User: I have an antibody Fv and its target, a Microscilla helicase sequence that may be just one domain.

Target: MQSGGAIPVGAAWKQSFEALKAFNEEHGHFRLSKKQPRQKGLSHWVDHQRACFKKGILSTVKINLLNSIGFVWNPPKIKKTN

Starting design: VH: EVQLVESGGGLVQPGGSLRLSCAASGFDFIFYAIHWVRQAPGKGLEWVGWIYTLWNTTDYADSVKGRFTISADTSKNTAYLQMNSLRAEDTAVYYCAREDDGLDYWGQGTLVTVSS VL: DIQMTQSPSSLSASVGDRVTITCRASQDIIIYLAWYQQKPGKAPKLLIYSASHLQSGVPSRFSGSGSGTDFTLTISSLQPEDFATYYCQQSSDELLTFGQGTKVEIK

Folding the sequences together gives this model.
């Protein structure tokens, strides 16, 4: 099997990115729930990527990778009714 | 500011054990792999192993598998290297380093000497 | 295991010289290669990641190139503060392997 091309990021970041990519392929969106145990860690990781992007410290390579899967940087807020 | 501080080095006899600590500050280390890298006196760099606590992932160099264990305490933002069955060839300065795009922040290192 | 071989083991050069250090991997590592600088008594410092990407805060006289098995670190105009040992490091198989180092001495 040929490799899927160069991914110039470290193994840890790649592991989380592939998990997010798989989530999006399965669900069709990036709206992870912190209330679901298997999504909680990935949801926090996504928040971290958005925070780094806002601060201007997320590398261009990582920005391009997230954009390549259609990642949403400023998701619309979902109103909550009590 | 991002900092990593190693501690716990010292003199130990062959066959002994030692636990090193890597205290992280200035970042939430669960989002970054923490690596241990050692350097024997006058020698090059040798990777020891890593931990990525977000996914509970660890791995080790063949030279230390079965003898060394990497763990973390997320409440203390601290990683550990438990070294057992120490040998003379484990004598080195031990660094911990954060992985982002490469190993971008390193501690100052802690010396482990394994000698009779 | 993937072996990383640096060349040369040491070199001497004058301030202003172009310095080239090579690193060869025993297997195809695509672009999963980093370069580090280490001065005596200090921790290593990341210079280049992913073969060619300059780390923030590193002077632009440093550059990296290559892919596959052959990689190069270039210092376009050597400065006195560039006296150090340089290491390449691969991460393609989720295990890290360092080259043996190249010592750069300034005449």
């Amino acid at each position: 099997m040929q490799s899927g091309g160069a991914i110039p990021v470290g193994a840890a970041w790649k592991q989380s990115f592939e998990a997010l990519k798989a989530f999006n392929e399965e669900h069709g969106h990036f709206r992870l729930s912190k209330k679901q145990p298997r999504q909680k860690g990935l949801s926090h990781w996504v928040d971290h990527q958005r925070a780094c992007f806002k601060k201007g410290i997320l590398s261009t390579v990582k920005i391009n990778l997230l954009n390549s899967i259609g990642f949403v940087w400023n998701p619309p807020k979902i109103k909550k009714t009590n | 500011e991002v900092q990593l501080v190693e501690s716990g080095g010292g003199l130990v006899q062959p066959g002994g054990s030692l636990r090193l600590s890597c205290a992280a500050s200035g970042f939430d280390f669960i989002f970054y792999a923490i690596h241990w890298v050692r350097q024997a006196p006058g020698k090059g760099l040798e990777w020891v192993g890593w931990i990525y606590t977000l996914w509970n992932t660890t791995d080790y160099a063949d030279s230390v598998k079965g003898r060394f264990t990497i763990s973390a305490d997320t409440s203390k933002n601290t990683a550990y290297l438990q070294m057992n069955s120490l040998r003379a060839e484990d004598t080195a300065v031990y660094y911990c380093a954060r992985e982002d795009d490469g190993l971008d922040y390193w501690g100052q290192g802690t010396l482990v000497t394994v000698s009779s | 295991d993937i072996q990383m071989t640096q060349s040369p083991s040491s070199l001497s050069a004058s301030v202003g010289d172009r310095v080239t250090i090579t690193c060869r991997a025993s297997q195809d590592i695509i672009i999963y290669l980093a370069w580090y600088q280490q001065k005596p008594g200090k921790a290593p410092k990341l210079l280049i990641y992913s073969a060619s990407h300059l780390q923030s805060g590193v002077p632009s006289r440093f550059s990296g190139s290559g892919s596959g098995t052959d990689f190069t670190l270039t210092i376009s105009s050597l400065q006195p503060e560039d006296f150090a040992t340089y290491y390449c490091q691969q991460s393609s198989d989720e295990l890290l392997t360092f080259g043996q180092g190249t010592k750069v001495e300034i005449k």

How does the antibody sit?

Expert: The structures and the changes in binding are all predicted, not measured. Numbering runs sequentially along each chain.

Heavy Phe31, Tyr32 and Leu54 rest on the target helix spanning Gly41 to His48, while heavy Trp50, Tyr52 and Trp55 cover the target's helical stretch from Ala11 to Ala19. Heavy Asp100 and Asp101 form salt bridges with target Lys62. The light chain lies mainly along the loop at target Ala6 to Pro8.

User: Light Ile30 rests against target Ala6. Would the Ile30Tyr variant be predicted to bind more weakly than the starting design, or more strongly?

Expert: Probably neither; they come out roughly equal. The tyrosine only grazes Ala6, so its larger ring seems to add little. The starting design remains the current lead.

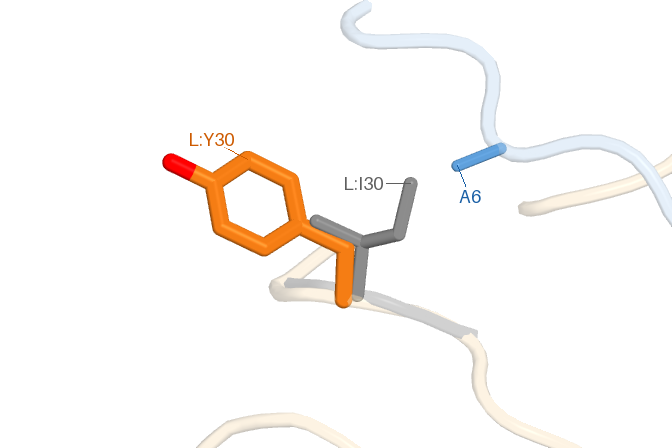
Light Ile30Tyr near target Ala6, with the old binder overlaid on the new pose, the old side chain gray, the new one orange and target residues blue. Throughout, dashed lines are the polar contacts of just the one model drawn; a bond that most other predictions lack is treated as absent in the text.

User: Heavy Phe29 has no consistent contact with the target. Tighter or looser binding after Phe29Leu?

Expert: Neither, really, in the prediction. Leucine makes no lasting contact either, which may be why it matters little, although heavy Asp101 loses its hydrogen bond to target Ser59. Phe29 stays.

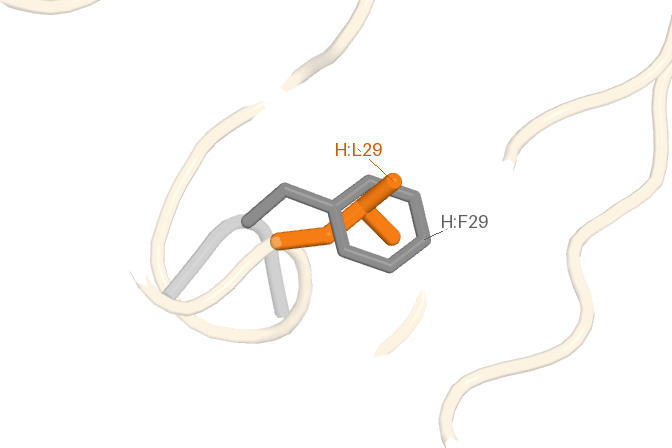
Heavy Phe29Leu, with no target residue close enough to draw.

User: Heavy Phe31 nestles against target His44, Trp45 and His48. Evaluate Phe31Trp: better binder, worse binder, or equivalent?

Expert: A worse binder, by prediction, so it is dropped. The variant has no reliable modelled position on the target, which leaves it only a guess that tryptophan is too bulky here.

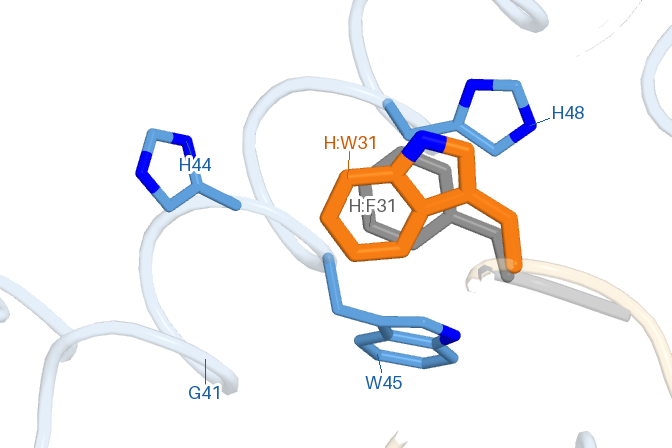
Heavy Phe31Trp with target Gly41, His44, Trp45 and His48.

User: Light His53 just brushes target Val61. Does His53Tyr weaken or strengthen binding?

Expert: It strengthens predicted binding, and this variant becomes the current lead. Tyrosine lies against both Pro8 and Val61 of the target, a nonpolar patch that plausibly suits its broader ring. Hydrogen bonds also shift: heavy Glu99 and Asp101 gain bonds to the target backbone, while those from heavy Asp101 to target Ser59 and light Ser50 to target Pro8 disappear.

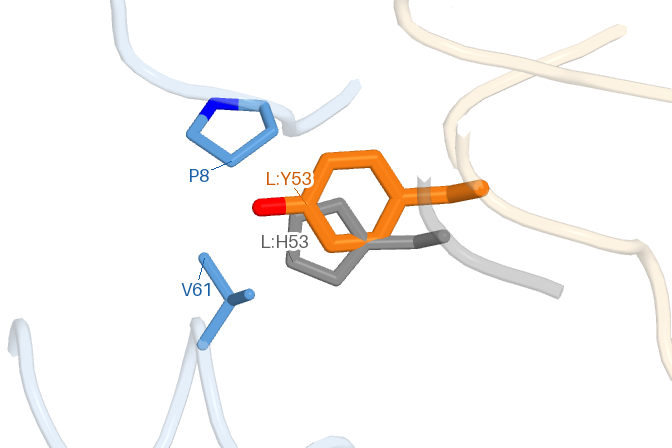
Light His53Tyr with target Pro8 and Val61.

User: Heavy Asp100 forms a salt bridge with target Lys62. Would Asp100Asn help or hurt the interaction?

Expert: Help, according to the prediction, and it joins light Tyr53 in the current lead. Asparagine hydrogen-bonds to the same lysine. Since heavy Asp101 already pairs with Lys62, a neutral neighbor may keep a useful contact without crowding negative charges together.

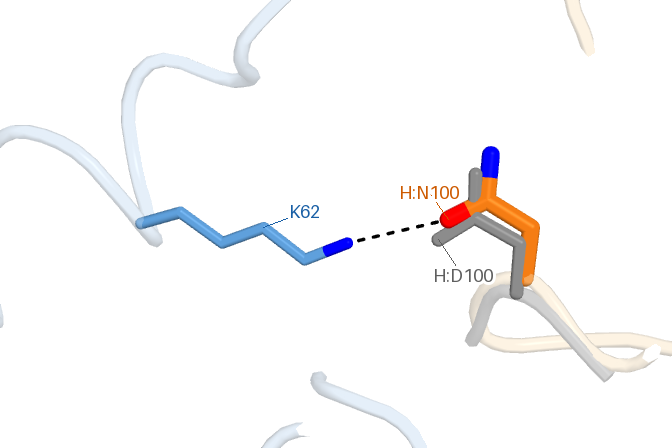
Heavy Asp100Asn with target Lys62.

User: Light Ile30 now only skims target Ala6. On this background, would the Ile30Tyr variant bind more weakly than the current lead, or more strongly?

Expert: More weakly, the prediction says, so isoleucine stays. Tyrosine reaches target Met1 and Pro8, and light Tyr32 gains contacts, but heavy Trp55, Glu99 and Asp101 each lose some. The ring may shift the fit unfavorably, and a change that was neutral earlier need not remain so.

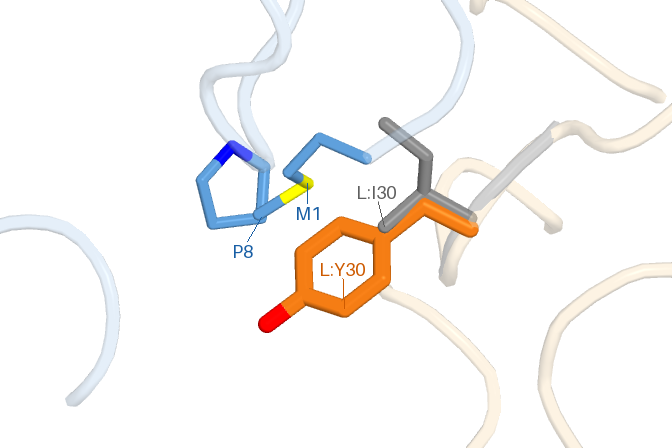
Light Ile30Tyr with target Met1 and Pro8, the old binder overlaid on the new pose.

User: Heavy Asp101 touches target Val9, hydrogen-bonds to the backbone of Gly10 and pairs with Lys62. Tighter or looser after Asp101Tyr?

Expert: Far looser in the prediction, and it is discarded. No trustworthy arrangement of the complex emerges. Tyrosine cannot form the salt bridge and needs much more room, either of which could explain the loss.

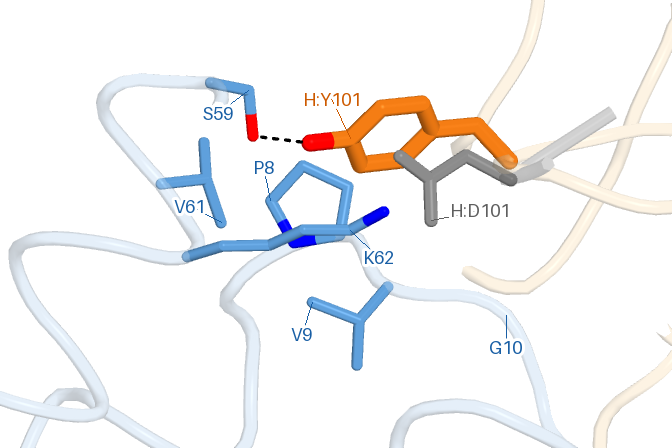
Heavy Asp101Tyr with target Pro8, Val9, Gly10, Ser59, Val61 and Lys62.

User: Light Tyr53 sits against target Pro8 in the current lead. Evaluate the reversal, Tyr53His: better, worse, or equivalent?

Expert: A worse predicted binder, so tyrosine is kept. Histidine still touches Pro8, so the contacts alone don't explain it. Its smaller, more polar ring may cover the proline less well.

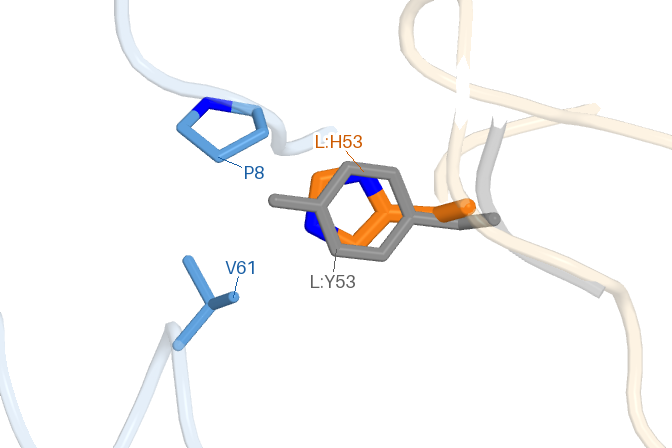
Light Tyr53His with target Pro8 and Val61.

User: Light Ser50 also touches target Pro8. Does Ser50Trp weaken or strengthen binding?

Expert: It weakens computed binding and is not kept. Tryptophan hydrogen-bonds to the Pro8 backbone and spreads over target Pro8, Val9 and Val61, but heavy Glu99 and Asp101 lose contacts between target Val9 and Ala12. Its bulk probably displaces that heavy-chain loop.

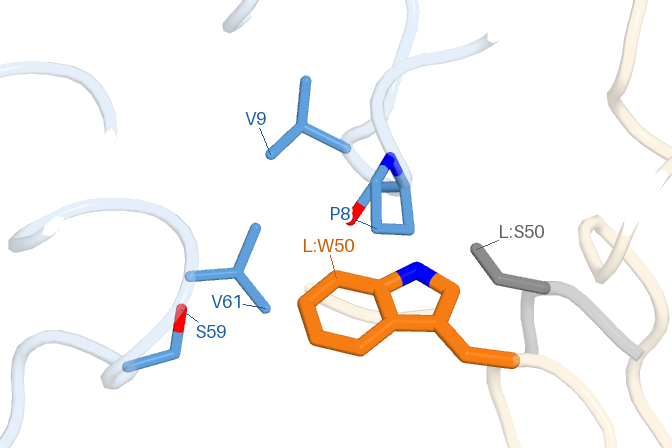
Light Ser50Trp with target Pro8, Val9, Ser59 and Val61.

User: At that same serine beside target Pro8, would light Ser50Thr help or hurt?

Expert: Neither, really, as predicted. Threonine keeps the Pro8 contact and nothing else shifts, suggesting room for an extra methyl group but no reward for it. The current lead keeps serine.

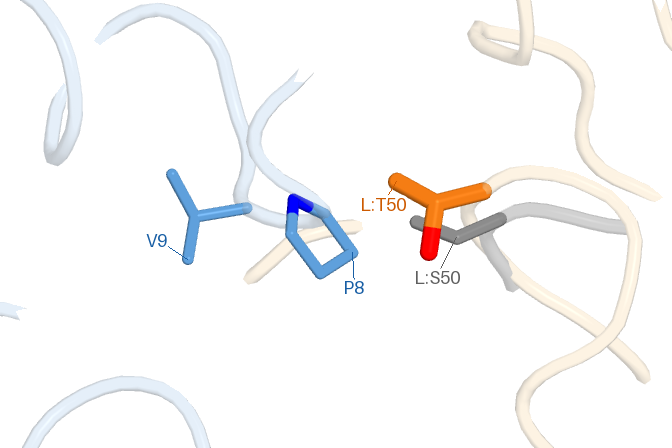
Light Ser50Thr with target Pro8 and Val9.

User: Heavy Phe31 still lies against target His44, Trp45 and His48. Would Phe31Trp bind more weakly than the current lead, or more strongly?

Expert: Far more weakly, the prediction indicates, so Phe31 stays. Tryptophan touches the same residues, but neighboring heavy Tyr32 loses its hydrogen bond to target His48. The larger ring may disturb a close aromatic fit, which would agree with its earlier result.

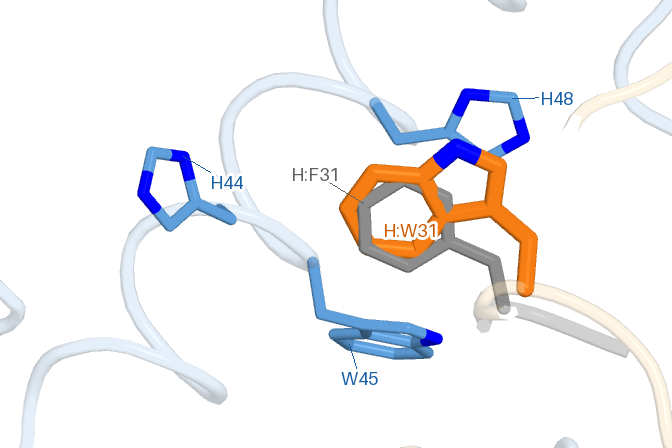
Heavy Phe31Trp with target His44, Trp45 and His48.

User: Heavy Tyr52 leans on target Ala12 and Gln15, and hydrogen-bonds to Ser16 and the Ala12 backbone. Tighter or looser after Tyr52Gly?

Expert: Looser, by prediction, and it is set aside. Glycine has no lasting target contact, and heavy Glu99 loses its bonds to the target backbone. Contacts gained elsewhere apparently cannot replace a ring that both covers the helix and bonds to it.

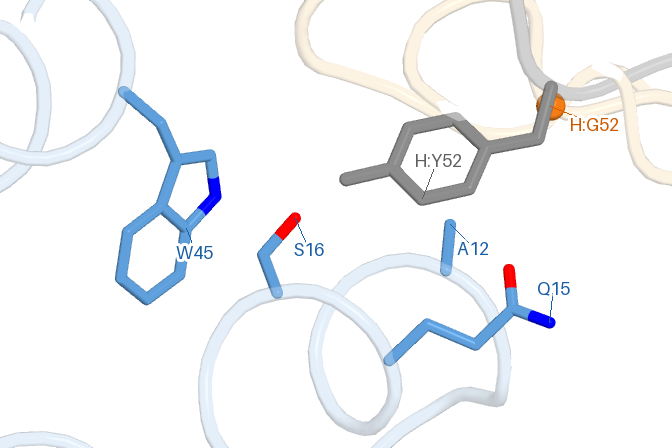
Heavy Tyr52Gly with target Ala12, Gln15, Ser16 and Trp45.

User: Back to light Tyr53, resting on target Pro8. Evaluate Tyr53Arg: better, worse, or equivalent?

Expert: Worse in the prediction, so Tyr53 remains. Arginine touches target Val61 and leaves Pro8. Together with the histidine result, this suggests the patch prefers a broad, uncharged ring.

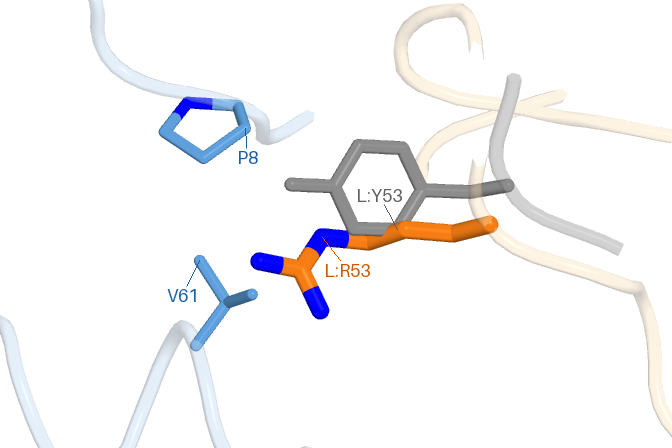
Light Tyr53Arg with target Pro8 and Val61.

User: Light Tyr32 hydrogen-bonds to the backbone of target Ile7. Does Tyr32Val weaken or strengthen binding?

Expert: It strengthens modelled binding and is carried into the current lead. Valine gives up that bond and settles against target Pro8 and Val9, where a compact nonpolar group may fit more closely. Heavy Trp50 gains contact with target Ala11 and heavy Asp101 regains its bond to target Ser59, while heavy Glu99 loses its contacts from target Gly10 to Ala12.

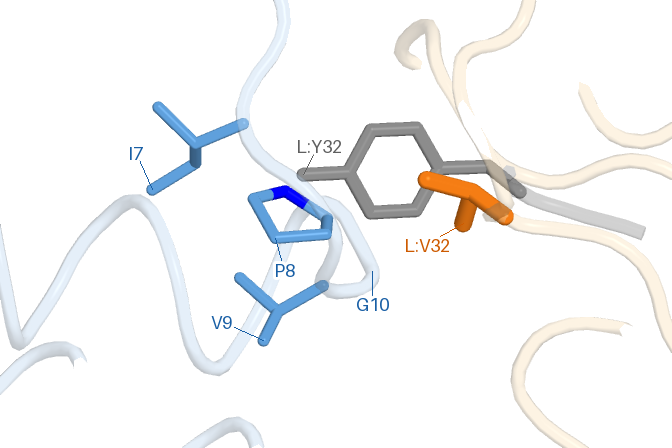
Light Tyr32Val with target Ile7, Pro8, Val9 and Gly10, the old binder overlaid on the new pose.

User: Heavy Leu54 presses against target Gly41 and Trp45. Would Leu54Ser help or hurt?

Expert: Hurt, and greatly, in the prediction; leucine stays. Serine makes no consistent contact, and heavy Tyr52 stops resting on target Gln15. Leucine probably fills the space over the glycine and beside the tryptophan, which a small polar group leaves empty.

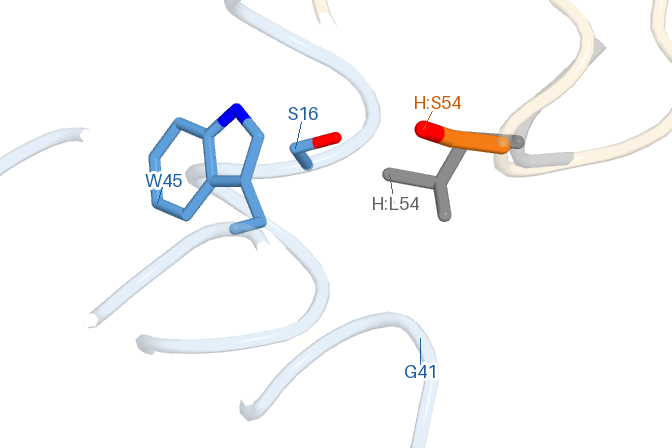
Heavy Leu54Ser with target Ser16, Gly41 and Trp45.

User: Heavy Trp55 covers target Gln15, Ser16 and Ala19, and hydrogen-bonds to Ser16. Would the Trp55Asn variant bind more weakly than the current lead, or more strongly?

Expert: More weakly, going by the prediction, so it is not adopted. Asparagine hydrogen-bonds to target Gln15, but that seems poor compensation for losing tryptophan's broad coverage of the helix.

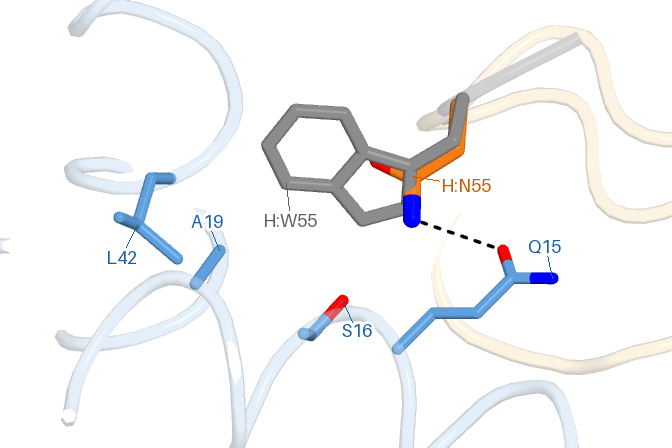
Heavy Trp55Asn with target Gln15, Ser16, Ala19 and Leu42.

User: Which design is best overall?

Expert: The one combining light His53Tyr, heavy Asp100Asn and light Tyr32Val. It is predicted to bind far better than the start, with a confidently modelled interface.

Final design: VH: EVQLVESGGGLVQPGGSLRLSCAASGFDFIFYAIHWVRQAPGKGLEWVGWIYTLWNTTDYADSVKGRFTISADTSKNTAYLQMNSLRAEDTAVYYCARENDGLDYWGQGTLVTVSS VL: DIQMTQSPSSLSASVGDRVTITCRASQDIIIVLAWYQQKPGKAPKLLIYSASYLQSGVPSRFSGSGSGTDFTLTISSLQPEDFATYYCQQSSDELLTFGQGTKVEIK

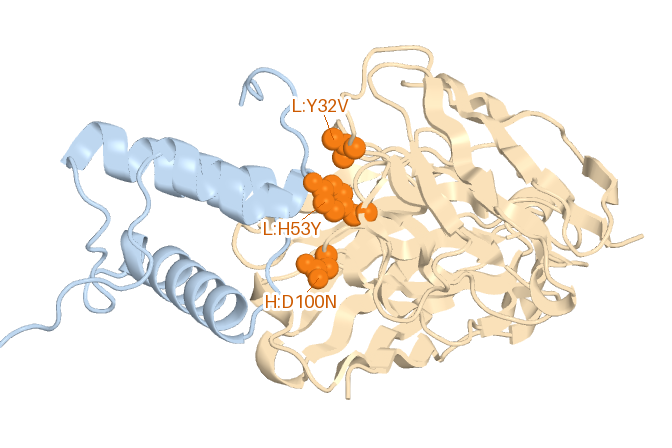
The whole final complex, with the target pale blue, the binder pale orange and side chains that differ from the start as orange spheres.

User: What does this target want from a binder?

Expert: The predictions favor well-fitted aromatic and nonpolar side chains on its helices: heavy Phe31 against target His44, Trp45 and His48, heavy Leu54 over target Gly41 and Trp45, and heavy Tyr52 and Trp55 along target Ala12 to Ala19, both hydrogen-bonding to Ser16. At target Lys62, they favor a charged heavy Asp101 beside a neutral, polar heavy Asn100.

Around target Pro8, Val9 and Val61, they favor a compact nonpolar valine at light 32, a tyrosine ring at light 53 and a small serine or threonine at light 50.

They disfavor extra bulk at heavy 31, heavy 101 and light 50, histidine or arginine at light 53, and trimming heavy 52, 54 or 55 to small residues. Tyrosine at light 30 is neutral at best. Fit appears to matter more than simply touching more of the target.